# Reading an Antibody Interface on Ribosome-Binding Factor A

The target is ribosome-binding factor A from a Deltaproteobacteria bacterium.

Target sequence: MHRHQETPRRIRVAEHLKHQISEIVLTEVEDPRVAFVTITGVEVSADLRHAKVYFSLIGSEEARQACHRGLMRARGFIKRELAKRVRLRYMPELTFLHDHSLEHGARIEALLKSLHPQEEAAQEEPSPPKIVP

Starting antibody, heavy-chain and light-chain variable domains: VH: DVQLQESGPSLVKPSQTLSLTCSVTGDSSNLEGWSWIRKFPGNRLEYMGYVGDEDFIYYNPSLKSRISITRDTSKNQYYLDLNSVTTEDTATYYCANYNQSYWGQGTLVTVSA VL: DIVLTQSPATLSVTPGNSVSLSCRASQSVSDRLHWYQQKSHESPRLLIKYASTLTSGIPSRFRGRGRGTRFRLSINSVETEDFGMYFCQQRQTMPYTFGGGTKLEIK

The two are predicted to dock like this:
Amino acid sequence: MHRHQETPRRIRVAEHLKHQISEIVLTEVEDPRVAFVTITGVEVSADLRHAKVYFSLIGSEEARQACHRGLMRARGFIKRELAKRVRLRYMPELTFLHDHSLEHGARIEALLKSLHPQEEAAQEEPSPPKIVP
Amino acid sequence: DVQLQESGPSLVKPSQTLSLTCSVTGDSSNLEGWSWIRKFPGNRLEYMGYVGDEDFIYYNPSLKSRISITRDTSKNQYYLDLNSVTTEDTATYYCANYNQSYWGQGTLVTVSA
Amino acid sequence: DIVLTQSPATLSVTPGNSVSLSCRASQSVSDRLHWYQQKSHESPRLLIKYASTLTSGIPSRFRGRGRGTRFRLSINSVETEDFGMYFCQQRQTMPYTFGGGTKLEIK
């Protein structure tokens, strides 16, 4: 009997990608639209062929949408930089999604006040319904 | 490999508009913003502003009413207009990409009667 | 505007010795502090971005450190081509601002 030998490779890869993508976006992407973005998380598919990259930007909705377009334009560059820094059998396809973490923070505060978890109405995230496979 | 080069007049009279062009050659396909920076006599550097895609424009407030930065992407050229110049605008003017990893050679502009 | 104060204004060094240059910000700029070298009759060259990230093509004898309001640029074993002006720039808060520079000269 021993510890978790099947630590999901998907989770380890996701954490490594988050770190490397954050560094690349911060230091290498040459676009003012993404200059102040934060990469908040990465989720990798089970086959490691696709990665959802979550981002947050303090500012207007227009600035956030411009940031998304800037990230999408830089996608090829980001993948090439990742190839220099990460050893993967396959370089995953990247999708950039807005992180609704501000709503999660407000929800946690509401939960602490109520003593019971309280699911707020999903006003924000079109996440699953707007991700159309 | 990217090269930038400034061009324009080296002498401008007070109250006129200083107009400079930055010409970009080489593979700039991953560069989405362009800046102007100037260096005064005495080694003081000033960031003037930038222009990026989708009209992302920033002007230093010290120059706000006098400065215009524009682009012609079909020619891969970027322009600086500085209105109503005085002798205090005498400086070497540089263009650079947004993150300032590529710089032009710089062009000295003297404002003198 | 954020004021960057560089010290010393002039630093004289014999090639082969090591030096350290200081940049101090009037308020926190996090790690958004960059270092440039400018030799006589040349354009500025980006050396260090984001306080400590060495730009591609810059020799490893250059090292940046710092966070917040205090930053240093170190040059280990100065070479003759290293003499010139060194500027720091903050890009945390617009307008982006530069320090007044440190002149590195041969002793």

Every structure and every change in binding described here is computed, not measured: a structure prediction model scores its own confidence in each variant's interface. Residues are numbered sequentially along each chain.

## Light-chain p.Asp31Arg

Problem: Light-chain Asp31, in CDR-L1, only grazes the target's Leu26. The swap replaces a short acid with a long base. What happens to binding?

Solution: Predicted affinity increases by a large margin, and this candidate becomes the current lead. Light-chain Arg31 now forms a salt bridge with the target's Glu23. The likely reason is charge: a base suits an acidic neighbor, where Asp could not. The gain comes even though heavy-chain Asn99 loses a backbone hydrogen bond to Glu30.

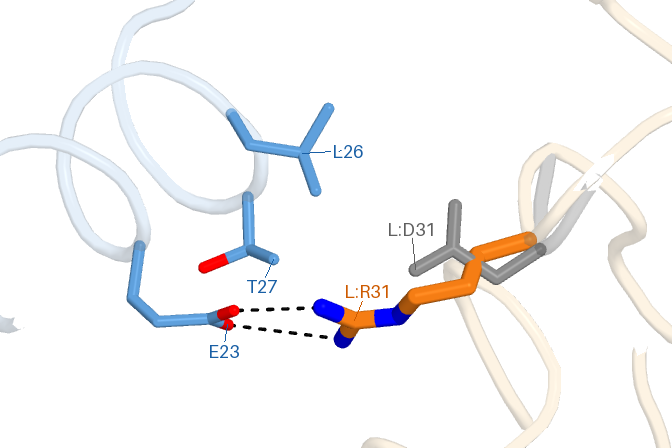
Light-chain p.Asp31Arg, with the old side chain in gray, the new one in orange, and target residues Glu23, Leu26 and Thr27 in blue. Only one of the repeated predictions is pictured each time, with dashes for its possible hydrogen bonds; the text goes by what most predictions agree on, which may be fewer bonds.

## Heavy-chain p.Asn99Lys with light-chain p.Thr53Ile and p.Thr55Met

Problem: Heavy-chain Asn99, in CDR-H3, packs against the target's Glu30. In CDR-L2, light-chain Thr53 grazes Thr27 and light-chain Thr55 has no steady contact. How does the trio of swaps fare?

Solution: Together they are predicted to be beneficial, and all three carry forward into the current lead. The side chain of heavy-chain Lys99 hydrogen-bonds to the backbone of Leu26 and Val29, while its own backbone bonds to Glu30. Light-chain Ile53 packs on Thr27; Met55 still touches nothing steadily. Lys99's longer reach and Ile53's greasier surface may both help, but the shares can't be separated.

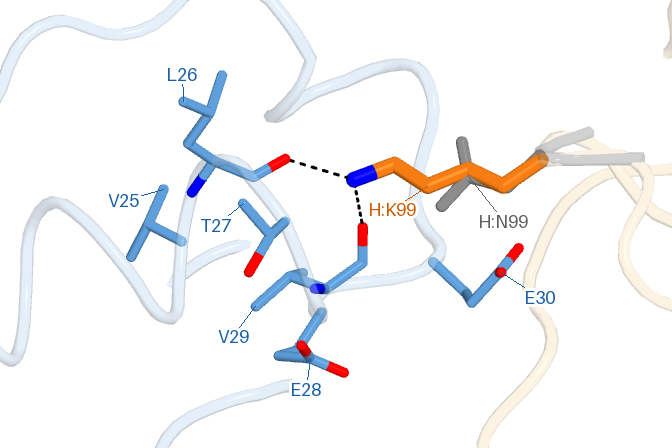
Heavy-chain p.Asn99Lys near target residues Val25, Leu26, Thr27, Glu28, Val29 and Glu30.

## Heavy-chain p.Leu31Ile

Problem: Heavy-chain Leu31, in CDR-H1, lies against the target's Glu30. Ile has the same atoms, branched differently. Does the shape matter?

Solution: Hardly at all: the swap is predicted to be neutral, and the current lead stays as it was. Ile31 keeps the contact with Glu30, probably because the two side chains match in size and greasiness.

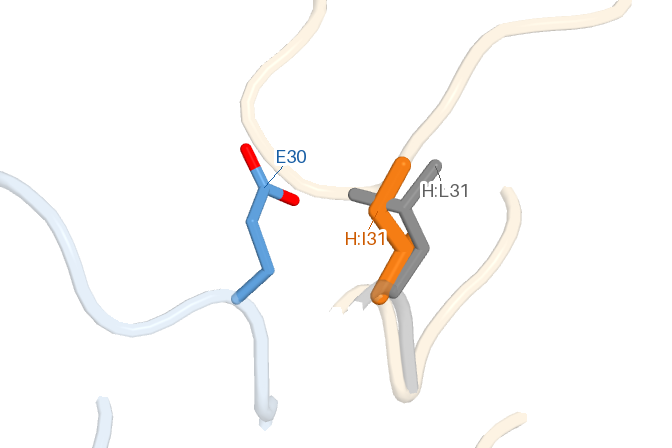
Heavy-chain p.Leu31Ile beside the target's Glu30.

## Heavy-chain p.Phe56Leu

Problem: Heavy-chain Phe56, in CDR-H2, packs on the target's Arg33. What does trading its aromatic ring for a smaller greasy side chain do?

Solution: Predicted affinity is essentially unchanged, so the current lead keeps Phe56. Leu56 still covers Arg33 and also meets Pro32. An aromatic ring seems not to be essential here.

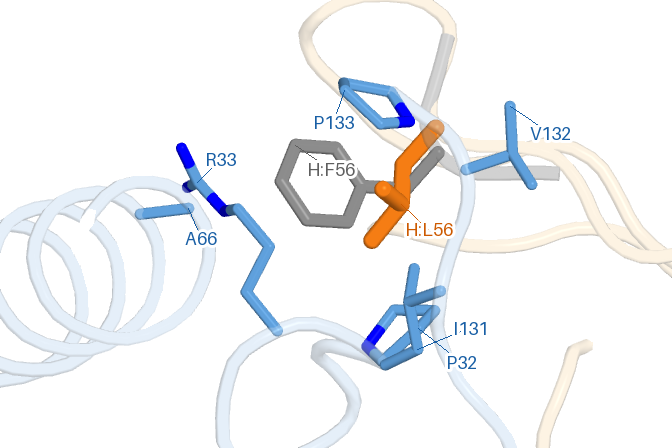
Heavy-chain p.Phe56Leu near target residues Pro32, Arg33, Ala66, Ile131, Val132 and Pro133.

## Heavy-chain p.Asp53Glu, p.Phe56Ile and p.Asn97Arg

Problem: In CDR-H2, heavy-chain Asp53 makes salt bridges with the target's Arg33 and Arg73, and Phe56 packs on Arg33. In CDR-H3, Asn97 hydrogen-bonds to Glu30. All three change at once. Where does this candidate land?

Solution: Predicted affinity decreases, and none of the swaps is kept. Arg97 does gain a salt bridge with Glu30, but Glu53 only packs on Arg33, without either salt bridge. Ile56 still reaches Arg33. The lost charge pairing may contribute, though the combination hides which swap costs most.

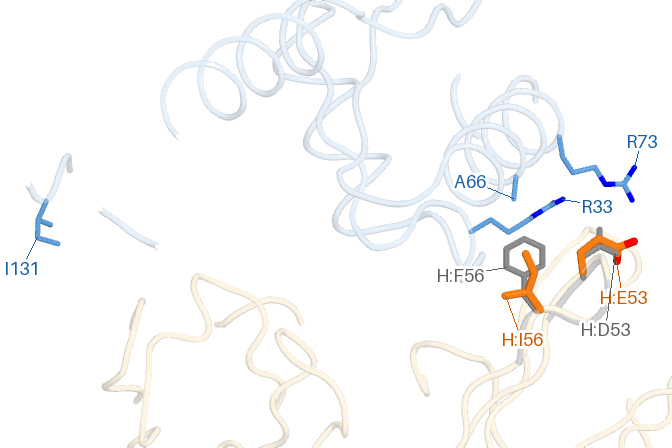
Heavy-chain p.Phe56Ile and p.Asp53Glu near target residues Arg33, Ala66, Arg73 and Ile131.

## Light-chain p.Lys49Glu

Problem: Light-chain Lys49, a framework residue, makes a salt bridge with the target's Glu28, and its side chain hydrogen-bonds to the backbone of Thr27. What if its charge is reversed?

Solution: The swap is predicted to be strongly deleterious, and the current lead retains Lys49. Glu49 merely grazes Thr27, with both polar contacts gone. The likely reason is that an acid cannot pair with Glu28, and would tend to repel it.

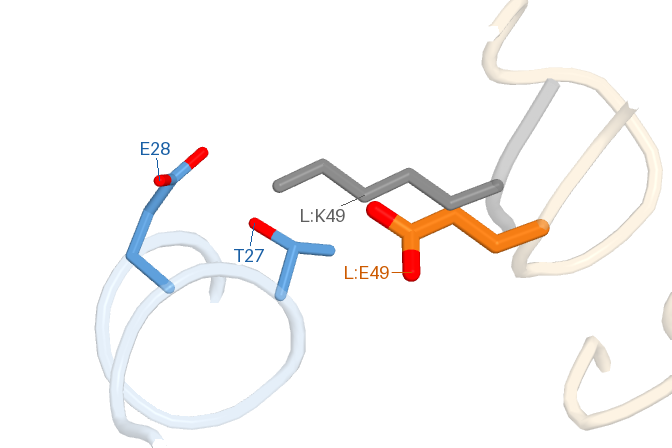
Light-chain p.Lys49Glu near target residues Thr27 and Glu28.

## Heavy-chain p.Glu32Asp and p.Tyr98Asp with light-chain p.Tyr96Phe

Problem: Heavy-chain Glu32, in CDR-H1, forms a salt bridge with the target's Arg73 and a backbone-to-backbone hydrogen bond with Glu30, despite sitting near the like-charged Asp31. Heavy-chain Tyr98, in CDR-H3, packs on Pro32 and Ala35. Light-chain Tyr96, in CDR-L3, packs on Phe36. Does the interface survive all three swaps?

Solution: Predicted affinity falls sharply, and the current lead is unchanged. The model settles on no trustworthy binding arrangement, so new contacts cannot be read. Replacing a large aromatic Tyr98 with a small charged Asp is a plausible cause, but not an isolated one.

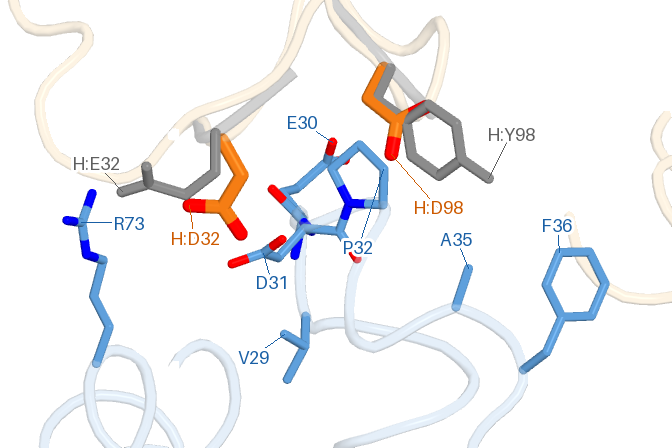
Heavy-chain p.Glu32Asp and p.Tyr98Asp, laid onto the earlier design's pose, near target residues Val29, Glu30, Asp31, Pro32, Ala35, Phe36 and Arg73.

## Heavy-chain p.Asn30Tyr, p.Leu31Ile and p.Gly33Ala

Problem: Three CDR-H1 residues change together. Heavy-chain Asn30 brushes the target's Glu30, Phe77 and Arg80; Leu31 packs on Glu30; Gly33 grazes Glu30 and Pro32. What does the remodeled loop do?

Solution: The set is predicted to be beneficial, and all three swaps join the current lead. Tyr30 packs on Glu30 and Phe77, Ile31 keeps its contact with Glu30, and Ala33 packs on Pro32. Added surface at positions 30 and 33 probably helps, since p.Leu31Ile alone was neutral in an earlier lead. The gain outweighs the loss of heavy-chain Asp53's contacts with Arg33.

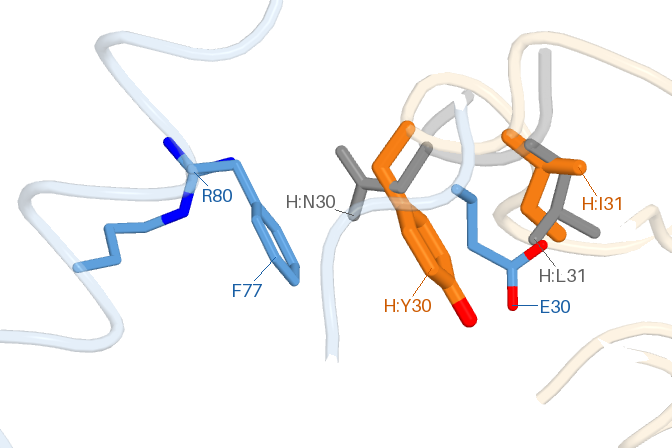
Heavy-chain p.Asn30Tyr and p.Leu31Ile near target residues Glu30, Phe77 and Arg80.

## Heavy-chain p.Tyr98Val with light-chain p.Arg32Ile and p.Arg91Ile

Problem: Heavy-chain Tyr98 packs on the target's Asp31, Pro32 and Ala35, and its backbone hydrogen-bonds to Glu30. The side chain of light-chain Arg32, in CDR-L1, hydrogen-bonds to the backbone of Ala35 and packs on Phe36. Light-chain Arg91, in CDR-L3, grazes Phe36. Can greasy, branched side chains stand in for all three?

Solution: The candidate is predicted to be strongly deleterious and is set aside. Again no reliable placement emerges, so there are no new contacts to interpret. Val is smaller than Tyr, and Ile cannot replace Arg's hydrogen bonding; either loss could matter.

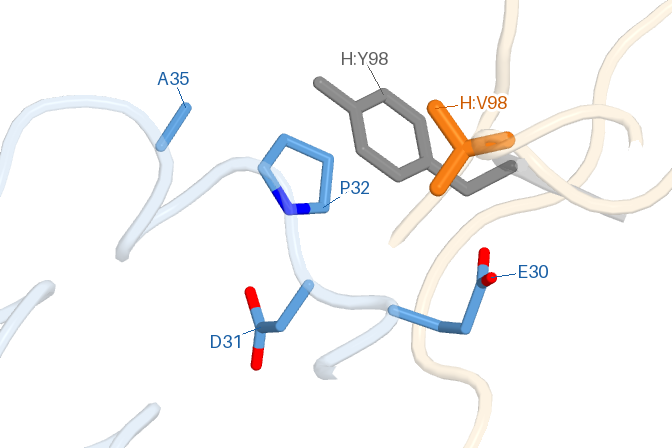
Heavy-chain p.Tyr98Val near target residues Glu30, Asp31, Pro32 and Ala35.

## Heavy-chain p.Glu32Val with light-chain p.Ile53Arg and p.Arg91Ser

Problem: Heavy-chain Glu32 still holds its salt bridge with the target's Arg73, light-chain Ile53 packs on Thr27, and light-chain Arg91 grazes Phe36. What follows when all three are swapped?

Solution: Predicted affinity decreases, and the current lead stands. Val32 keeps the backbone hydrogen bond with Glu30 but, being uncharged, loses the salt bridge. Light-chain Arg53 gains one with Glu23, yet sits near the like-charged Arg85. Ser91 still only grazes Phe36. Losing the Glu32 charge pair is a likely contributor, though not a proven one.

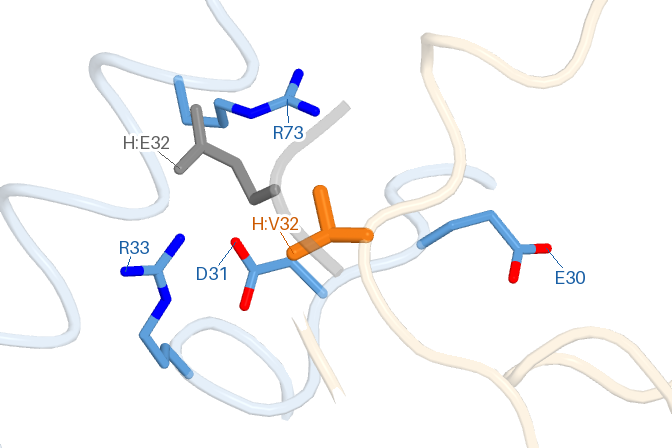
Heavy-chain p.Glu32Val near target residues Glu30, Asp31, Arg33 and Arg73.

## Heavy-chain p.Ala33Ser and p.Phe56Met with light-chain p.Arg91Lys

Problem: Heavy-chain Ala33 packs on the target's Pro32, heavy-chain Phe56 covers Pro32 and Arg33, and light-chain Arg91 skims Phe36. These swaps are fairly modest. Is their effect modest too?

Solution: The combination is predicted to be deleterious, so nothing carries forward. All three new residues keep the same direct contacts. Elsewhere, heavy-chain Tyr98 loses its packing on Asp31 and Ala35, while Asp55 gains salt bridges with Arg33 and Arg69. The contacts don't clearly explain the drop.

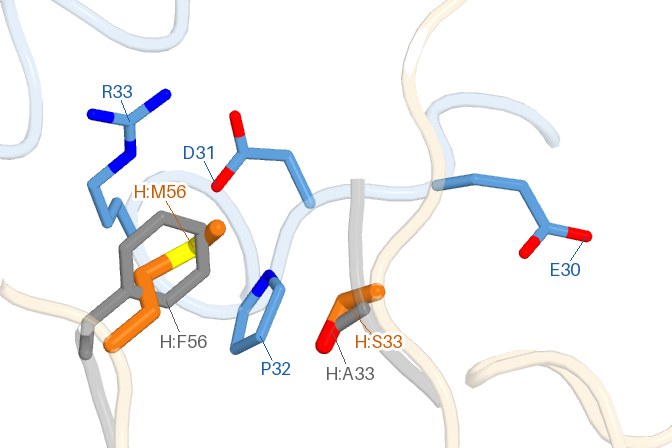
Heavy-chain p.Phe56Met and p.Ala33Ser near target residues Glu30, Asp31, Pro32 and Arg33.

## Heavy-chain p.Phe56Asn

Problem: Heavy-chain Phe56 packs on the target's Pro32 and Arg33. Here the swap is to a small polar side chain. Does this position care?

Solution: Apparently not much; predicted affinity holds steady, and the current lead keeps Phe56. Asn56 still packs on both residues and adds a hydrogen bond to Asp31. That polar contact may offset the lost ring.

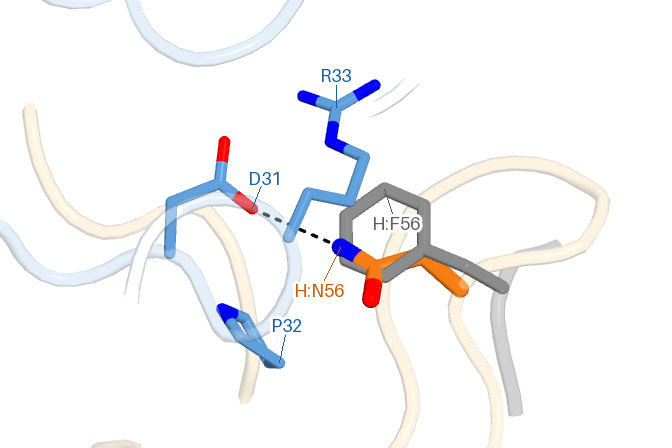
Heavy-chain p.Phe56Asn near target residues Asp31, Pro32 and Arg33.

## Heavy-chain p.Ala33Tyr and p.Tyr50Phe with light-chain p.Tyr96Arg

Problem: Heavy-chain Ala33 and Tyr50 both pack on the target's Pro32, and light-chain Tyr96 grazes Phe36. What does a bulky residue at 33 do alongside the other two swaps?

Solution: Predicted affinity drops steeply, leaving the current lead in place. Tyr33 gains contacts with Asp31 and Arg33, and Phe50 still packs on Pro32, but the whole pose shifts. Heavy-chain Tyr30 loses Glu30 and Phe77, and light-chain Arg96 touches nothing steadily. Tyr33's bulk may be what displaces the antibody, though the swaps are not separated.

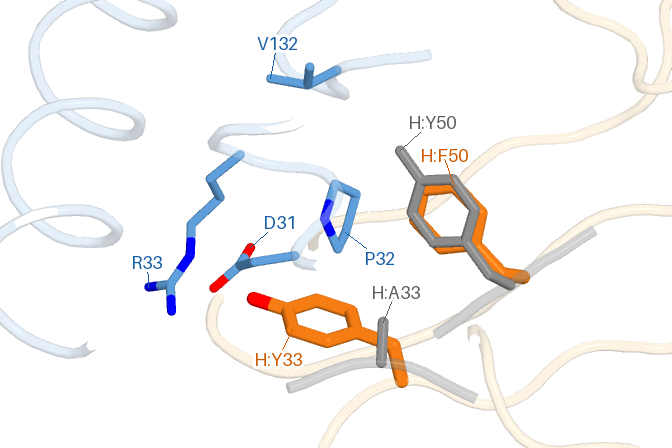
Heavy-chain p.Ala33Tyr and p.Tyr50Phe near target residues Asp31, Pro32, Arg33 and Val132.

## Heavy-chain p.Tyr30Glu and p.Glu54Gln with light-chain p.Arg32Trp

Problem: Heavy-chain Tyr30 packs on the target's Glu30 and Phe77. Heavy-chain Glu54, in CDR-H2, makes salt bridges with Arg33 and Arg69. Light-chain Arg32 bonds to the backbone of Ala35 and packs on Phe36. What becomes of binding when all three change?

Solution: The candidate is predicted to be severely deleterious, and the current lead remains. Heavy-chain Glu30 gains a salt bridge with the target's Arg80, but Gln54 has no steady contact and light-chain Trp32 packs on Leu26 instead. The neutral Gln cannot replace Glu54's charge pairing, a probable part of the loss.

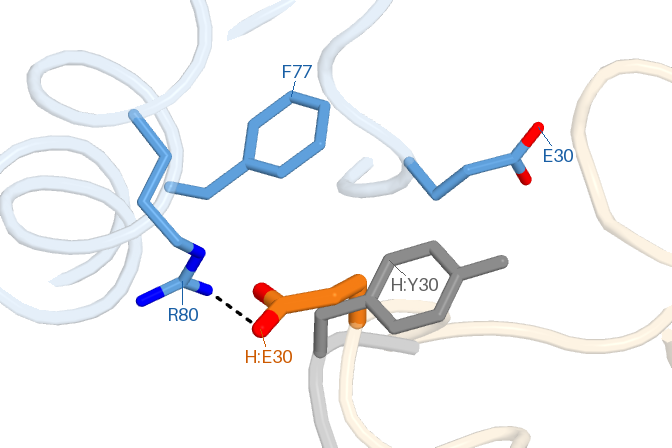
Heavy-chain p.Tyr30Glu near target residues Glu30, Phe77 and Arg80.

## The best design

The overall best is the candidate that brought in heavy-chain Tyr30, Ile31 and Ala33, on top of heavy-chain Lys99 and light-chain Arg31, Ile53 and Met55. Its predicted affinity is far above that of the starting antibody.

Final antibody, heavy-chain and light-chain variable domains: VH: DVQLQESGPSLVKPSQTLSLTCSVTGDSSYIEAWSWIRKFPGNRLEYMGYVGDEDFIYYNPSLKSRISITRDTSKNQYYLDLNSVTTEDTATYYCANYKQSYWGQGTLVTVSA VL: DIVLTQSPATLSVTPGNSVSLSCRASQSVSRRLHWYQQKSHESPRLLIKYASILMSGIPSRFRGRGRGTRFRLSINSVETEDFGMYFCQQRQTMPYTFGGGTKLEIK

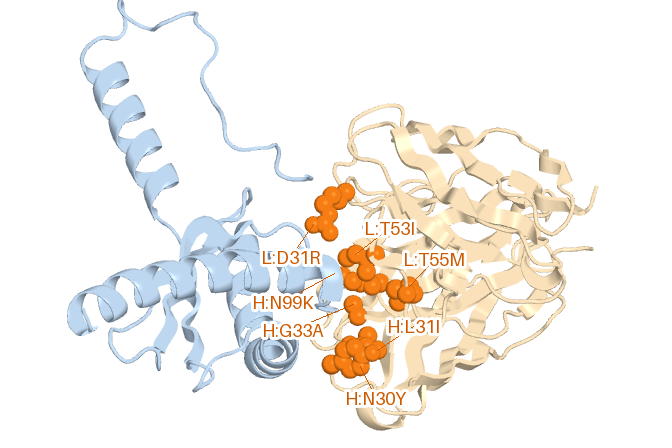
The whole final complex, with the target in pale blue, the binder in pale orange, and side chains that differ from the start as orange spheres.

## What this target wants from a binder

The predictions favor matching charge to a mixed surface. The clearest evidence comes from swaps tested alone: light-chain positions 31 and 49 favor bases, facing the target's Glu23 and Glu28, and an acid at 49 is costly. Opposite the target's Arg33, Arg69 and Arg73, heavy-chain Glu32 and Glu54 look worth keeping, although they changed only in combinations.

Heavy-chain position 98 appears to need Tyr's broad aromatic surface over Pro32 and Ala35; both candidates that removed it fared very badly, but with other swaps present. Light-chain Arg32 carries a similar caution. Heavy-chain Lys99 and Tyr30 arrived in successful sets, so they are promising rather than proven. At heavy-chain 33, small Ala sits in a favorable set, while Tyr accompanies a shifted pose.

Some positions are forgiving. Heavy-chain 31 accepts Leu or Ile, and heavy-chain 56 accepts Phe, Leu or Asn, so neither looks like a place to seek large gains. Above all, the predictions advise against placing acids beside the target's acids, or giving up an established charge pair for a new contact elsewhere.